# Designing a minibinder for a halobacterial output domain

The binder covers a surface where the edge of a target β-strand runs alongside a helical patch, with hydrophobic side chains lying between them. The target is a halobacterial output domain-containing protein from Halobacteria, and the binder has 90 residues. Every structure and binding outcome here is computed, and none has been measured.

Target sequence: MATKRMGTSERIVRTVATEADSDPVELPPLYDAIDPDALDALVDRMSNGTVSFAYAGYEVTVRSDESIDLDERSMDGSASEVAVSGD

Starting binder: PPPYGAEIELIPAEGDEPPELIMRLPGGATKESVNILLRFGDFLAGAPEAEDDAEFDRRLDEMIRRHPVVLRPFERRVRAYLERIRRRRQ

Predicted complex (target, then binder):
Amino acid sequence: MATKRMGTSERIVRTVATEADSDPVELPPLYDAIDPDALDALVDRMSNGTVSFAYAGYEVTVRSDESIDLDERSMDGSASEVAVSGD
Amino acid sequence: PPPYGAEIELIPAEGDEPPELIMRLPGGATKESVNILLRFGDFLAGAPEAEDDAEFDRRLDEMIRRHPVVLRPFERRVRAYLERIRRRRQ
Repeated sequence: MATKRMGTSERIVRTVATEADSDPVELPPLYDAIDPDALDALVDRMSNGTVSFAYAGYEVTVRSDESIDLDERSMDGSASEVAVSGD
Repeated sequence: PPPYGAEIELIPAEGDEPPELIMRLPGGATKESVNILLRFGDFLAGAPEAEDDAEFDRRLDEMIRRHPVVLRPFERRVRAYLERIRRRRQ
């Protein structure tokens, strides 16, 4: 099976590079933060949900619809997670 | 503000209901812990399509026993989540 399509992991790196106004090669490898294959598998399987993690100085949030949000603000270990309100 | 480690939300596909399952690792979590949580999340995402709930639960128990520091804190929430999914299936 040829997987030439850009996966969620590759899109994350591009999105971060654009936001940071950097060349993707200047970013740390996504692999240093998470397993890209595991991330892609989870995002592909979840019907409704999100994954958030720290990468390259951003809080990266990936949703089940493959949208990617970046936030430079980080959460500590006791952050409030709750409220998934509509938008 | 310091970065947090990782968070996975698995939400039922029921309109505007709140998230059913949220799993969060504290800031400074290791890459290994994050990856364990990702794989656990992927396993749980298969629950709606599971054909054998008893086998699913045996695998769940095995994963938690293998990685108790990371996964045991979520066990009660996960079991409640699975129960809700299975009830919806009926």

At the start, the binder's first strand pairs with the target backbone at Asn48, Thr50 and Ser52, while its first helix lies across the target from Tyr31 to Arg45. Each mutant is made from the parent, meaning the best design so far, and is compared with it.

## The first strand and its neighbors

What does E9R do in the binder's first strand?

Result: It is predicted to strengthen binding greatly. Binder Glu9 makes a backbone hydrogen bond and a further hydrogen bond with target Thr50, and Arg9 keeps only the backbone one. Binder Arg39 also loses its salt bridge to target Asp35, so the contacts do not explain the gain. One possibility is that replacing a negative charge with a positive one suits this acid-rich target. The mutant becomes the parent.

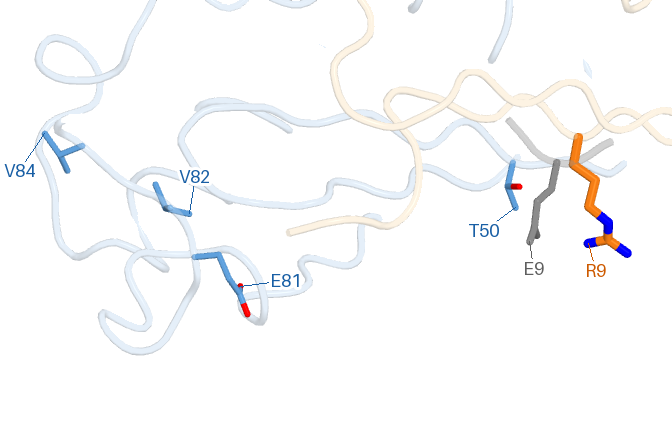
E9R near target Thr50, Glu81, Val82 and Val84, with the old side chain gray, the new one orange and the target's residues blue. Here and below, any dashes link polar atoms that lie close in one sampled model; the discussion ignores those that don't recur across predictions.

How does A13L/D42T fare, with one change in the loop after that strand and one in the first helix?

Result: Predicted binding is reduced, and the parent stays. Binder Asp42 packs against target Ala41 and Leu42 and holds Arg45 through a salt bridge and a backbone hydrogen bond. Neutral Thr42 only packs against Arg45. Leu13 grazes target Asn48, where Ala13 grazed Ser47. The binder shifts, bringing its Pro18, Glu20 and Leu21 onto target residues 46–48 but losing strand pairing with Thr50 and Ser52. This pair alone cannot show which change is responsible.

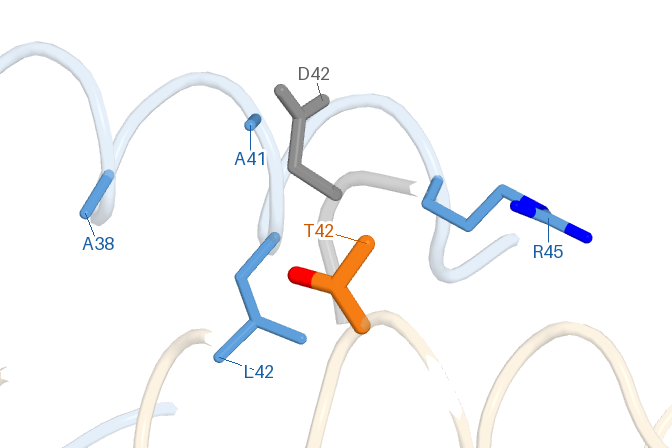
D42T beside target Ala38, Ala41, Leu42 and Arg45.

What follows from R9Y/I11M, both in the first strand?

Result: Predicted binding falls sharply, and the complex can no longer be modelled with confidence. In the parent, binder Arg9 and Ile11 pair with the backbone of target Thr50 and Asn48, and Ile11 also packs against Asn48. Losing the positive charge or the strand-favoring branched side chain could matter, but the two effects are not separated.

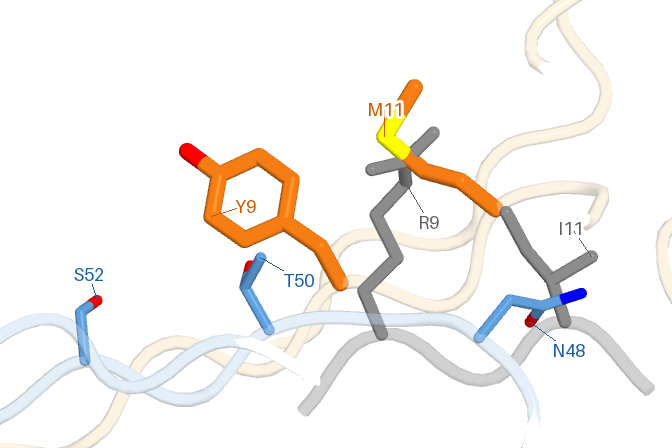
R9Y/I11M opposite target Asn48, Thr50 and Ser52.

What about the loop change A13L on its own?

Result: It is predicted to weaken binding greatly, leaving no reliable pose. Binder Ala13 only brushes target Ser47, so there is little contact to lose. Leucine may be awkward to accommodate in the parent's arrangement. The same leucine costs less alongside D42T, where the binder sits differently, so these effects do not simply add.

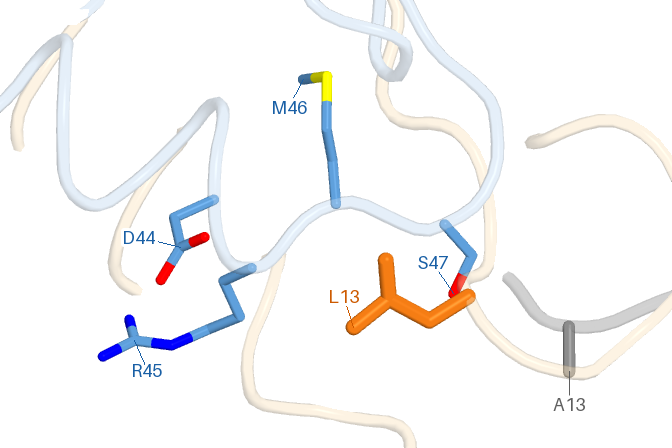
A13L overlaid on the parent's pose, near target Asp44, Arg45, Met46 and Ser47.

## The first helix and the amino-terminal segment

How does the first helix respond to N35V?

Result: Predicted binding is much reduced, with no dependable placement of the binder. Binder Asn35 packs against target Ile34 and Asp35 and hydrogen-bonds to the Asp35 backbone. Valine's side chain cannot form that bond and is less comfortable in a helix, either of which could account for the loss.

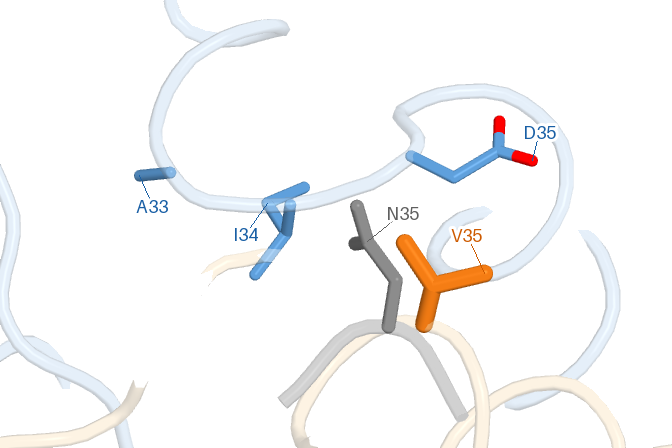
N35V overlaid on the parent's pose, near target Ala33, Ile34 and Asp35.

What is the effect of Y4I, in the binder's amino-terminal loop?

Result: The change is predicted to weaken binding substantially. Binder Tyr4 rests on target Ser52 in this parent, whereas Ile4 only skims Ala54. The pose moves, and binder Leu10, Asn35 and Asp42 lose their packing against target Met46, Ile34 and Leu42, respectively. The long aromatic side chain may steady one end of the interface in a way that isoleucine cannot.

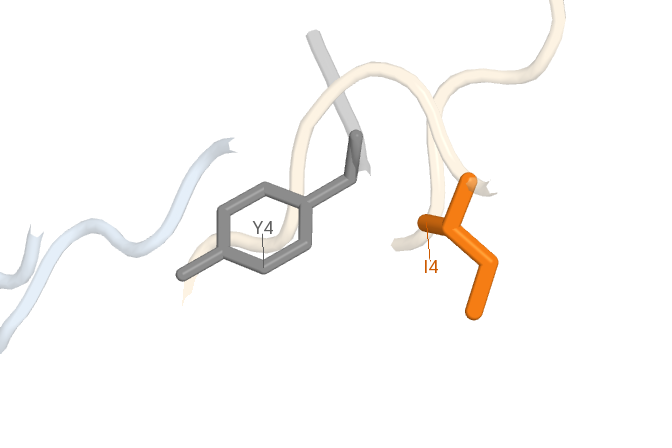
Y4I, with the parent overlaid on the mutant's pose and no target residue close enough to draw.

What happens with E7H/A45Q, which alters both the first strand and the first helix?

Result: There is a large drop in predicted binding, and the pose becomes uncertain. In the parent, binder Glu7 pairs with the backbone of target Ser52, and binder Ala45 packs against target Arg45. Histidine could in principle keep a backbone bond, while glutamine might crowd the arginine, but neither change is tested alone.

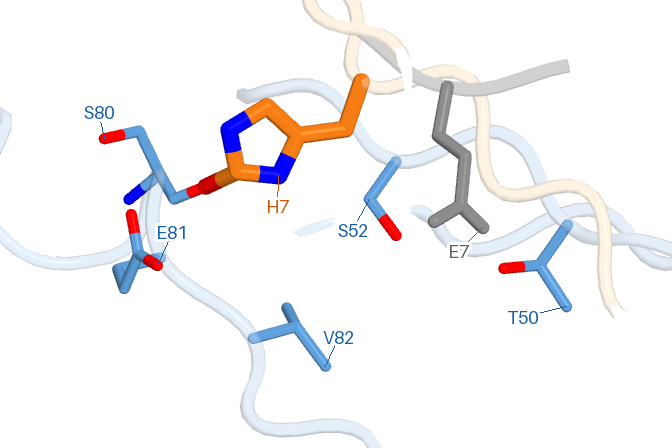
E7H near target Thr50, Ser52, Ser80, Glu81 and Val82.

How does the first helix take L38Y/G46P?

Result: Predicted binding is greatly reduced, and no convincing complex emerges. Binder Leu38 sits against target Ile34, Ala38 and Leu39, while binder Gly46 lightly touches Arg45. Tyrosine brings a bulky ring and a hydroxyl to a hydrophobic patch, and proline tends to disrupt helices. Either could be the cause.

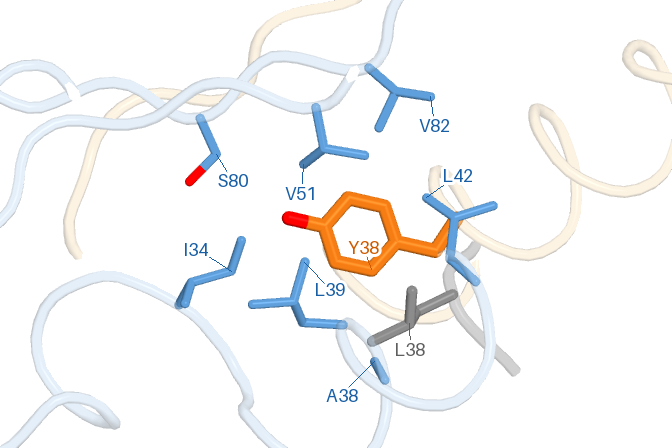
L38Y among target Ile34, Ala38, Leu39, Leu42 and Val51.

What does G5S do in the loop leading into the first strand?

Result: This change is predicted to weaken binding markedly. Binder Gly5 lies lightly against target Ser52, Phe53 and Ala54, and Ser5 still brushes the last two. The binder shifts, however, and its Ile11, Lys31 and Asn35 stop packing against target Asn48, Asp32 and Ile34, respectively. The loop may need glycine's small size or backbone freedom.

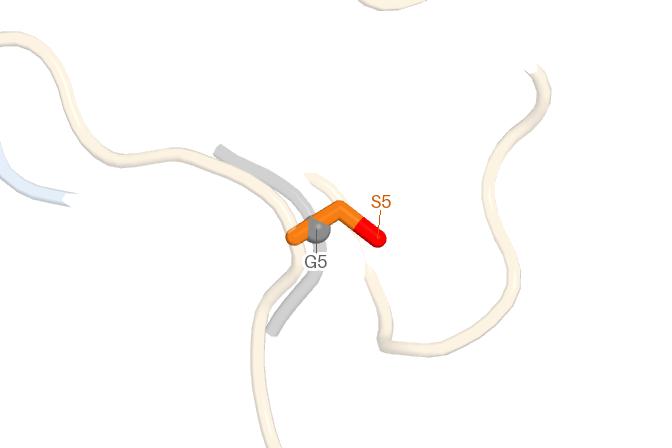
G5S, with the parent overlaid on the mutant's pose and no target residue close enough to draw.

And P2L, near the tip of the same loop?

Result: Predicted binding drops steeply, and the binder has no trustworthy pose. Binder Pro2 makes no consistent contact with the target, so contacts offer no explanation. Its rigid ring might help organize the loop.

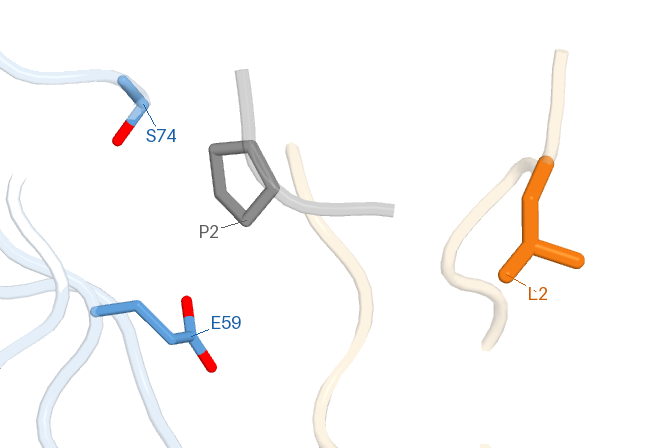
P2L overlaid on the parent's pose, near target Glu59 and Ser74.

## The middle of the first helix

How does L38V compare with the parent?

Result: Valine is predicted to weaken binding greatly, and the binder cannot be placed with confidence. It is hydrophobic like binder Leu38, but shorter and branched next to the backbone. It may therefore fail to reach across target Ile34, Ala38 and Leu39, and it is also a poorer helix former.

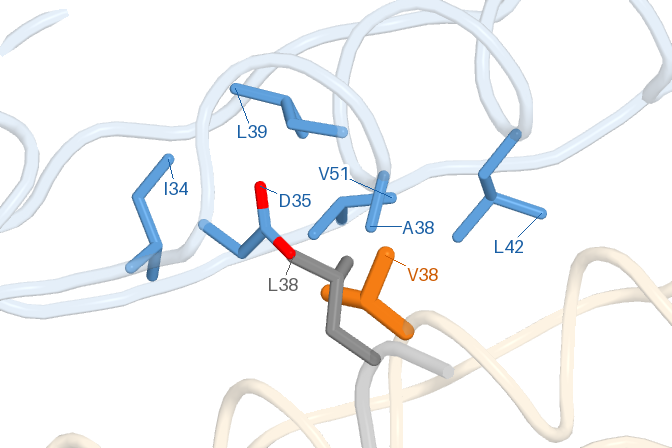
L38V overlaid on the parent's pose, near target Ile34, Ala38, Leu39 and Leu42.

What does D42E do, one helical turn further on?

Result: Predicted binding is essentially unchanged, and the parent is kept. Binder Glu42 packs against target Ala41, Leu42 and Arg45 but lacks aspartate's salt bridge and hydrogen bond to Arg45. The binder shifts much as it does in A13L/D42T. It loses strand pairing with Thr50 and Ser52 while its Pro18, Glu20 and Leu21 gain packing on Asn48 and Met46. The salt bridge thus seems to help define the parent's pose without being essential to predicted binding.

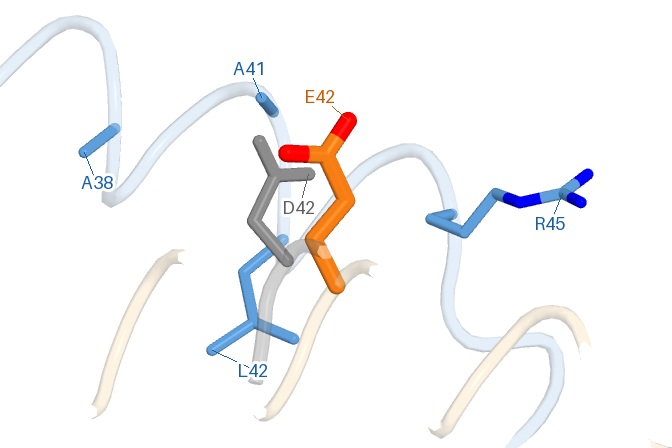
D42E beside target Ala38, Ala41, Leu42 and Arg45.

What is the outcome of L38F?

Result: Predicted binding is far weaker, again without a reliable pose. Phenylalanine is hydrophobic and has no hydroxyl, yet it does not stand in for binder Leu38 against target Ile34, Ala38 and Leu39. With both a smaller and a larger side chain losing, this patch appears to select for leucine's shape.

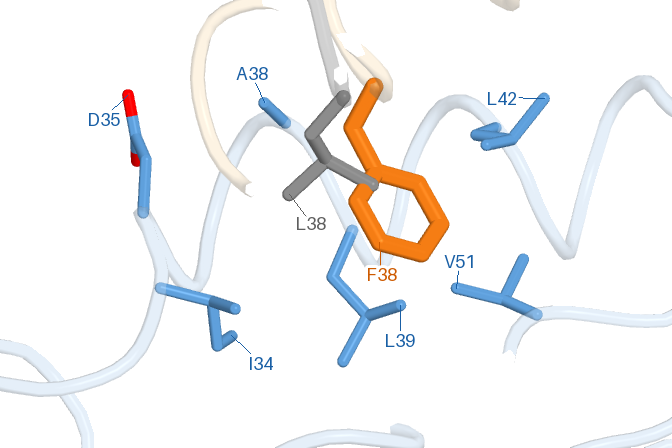
L38F overlaid on the parent's pose, near target Ile34, Ala38, Leu39 and Leu42.

## The margins of the interface

What comes of I22V/A80R, in the binder's second strand and third helix?

Result: Predicted binding is improved, and this mutant becomes the parent, carrying E9R with it. Neither position touches the target consistently before or after, so contacts do not explain the improvement. Valine may adjust the binder's own packing, or arginine may add favorable charge, but neither can be credited separately.

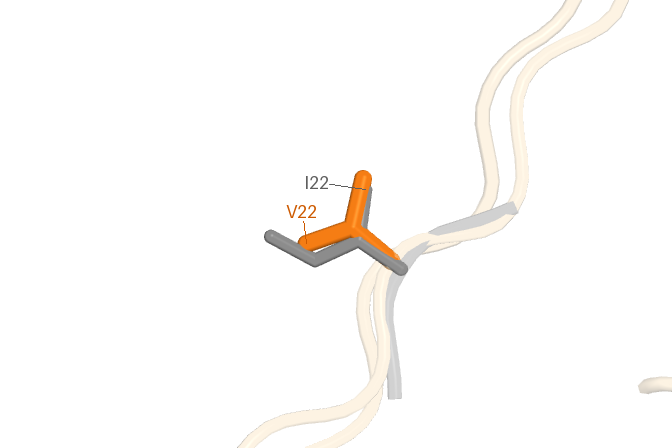
I22V, with no target residue close enough to draw.

How does G27A/D42T fare, pairing a loop change with one in the first helix?

Result: The pair is predicted to weaken binding, so the parent stands. Binder Ala27 gains a faint contact with target Ala54 that glycine lacks. Thr42 again packs only against Arg45, giving up the polar bonds and the packing on Ala41 and Leu42. The binder shifts, gaining contacts through Pro18, Glu20 and Leu21, while its Tyr4, Glu7 and Ile8 lose theirs with target Glu59, Ser52 and Leu42, respectively. The repeated pattern casts suspicion on D42T, although it is never tested alone.

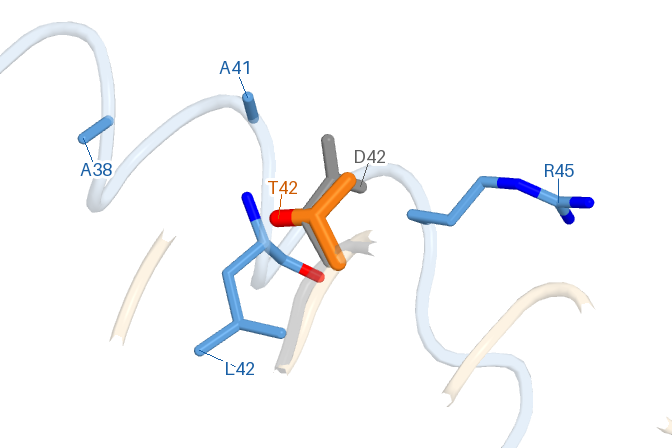
D42T beside target Ala38, Ala41, Leu42 and Arg45.

What does R77A/R84L do in the third helix?

Result: Predicted binding stays about level, and the changes are not carried forward. Neither binder arginine has a lasting target contact, but Ala77 packs against target Val82 and Val84, and Leu84 against Gly86. This carboxy-terminal tail of the target also pairs its backbone with binder Glu20, Val22 and Arg24, while binder Tyr4 leaves Glu59. The cost of ordering the tail, or of removing positive charge, may offset the added contacts.

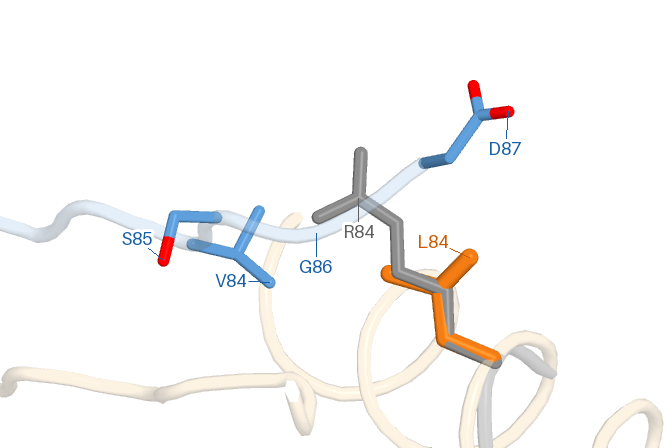
R84L near target Val84, Ser85, Gly86 and Asp87, with the parent overlaid on the mutant's pose.

## What this target wants from a binder

The best design is E9R/I22V/A80R. It has a confidently modelled interface and is predicted to bind far more strongly than the starting binder.

Final binder: PPPYGAEIRLIPAEGDEPPELVMRLPGGATKESVNILLRFGDFLAGAPEAEDDAEFDRRLDEMIRRHPVVLRPFERRVRRYLERIRRRRQ

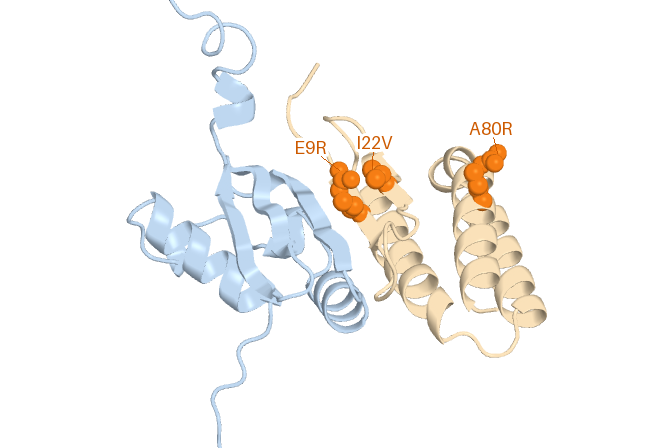
The whole final complex, with the target pale blue, the binder pale orange and the side chains that differ from the start as orange spheres.

The predictions favor a strand whose positions 7, 9 and 11 pair with the backbone of target Ser52, Thr50 and Asn48, with arginine preferred over glutamate at 9. Hydrophobic Ile8 and Leu10 on the binder cover target Leu42 and Met46. Ahead of the strand, the predictions favor Pro2, Gly5 and aromatic Tyr4, which in the final model packs against target Ala54, Tyr58 and Glu59 and hydrogen-bonds to the Gly57 backbone.

On the binder's helix, they favor leucine at 38 against target Ile34, Ala38 and Leu39, and asparagine at 35 to bond with the Asp35 backbone. An acidic residue at 42 suits the region around target Arg45, with aspartate forming the salt bridge. Binder Lys31 and Ala45 flank these contacts, against target Tyr31 and Arg45.

The predictions argue against valine or an aromatic ring at binder position 38, valine at 35, leucine at 13 and, less certainly, threonine at 42. They also show no net benefit from the added contacts with the target's tail.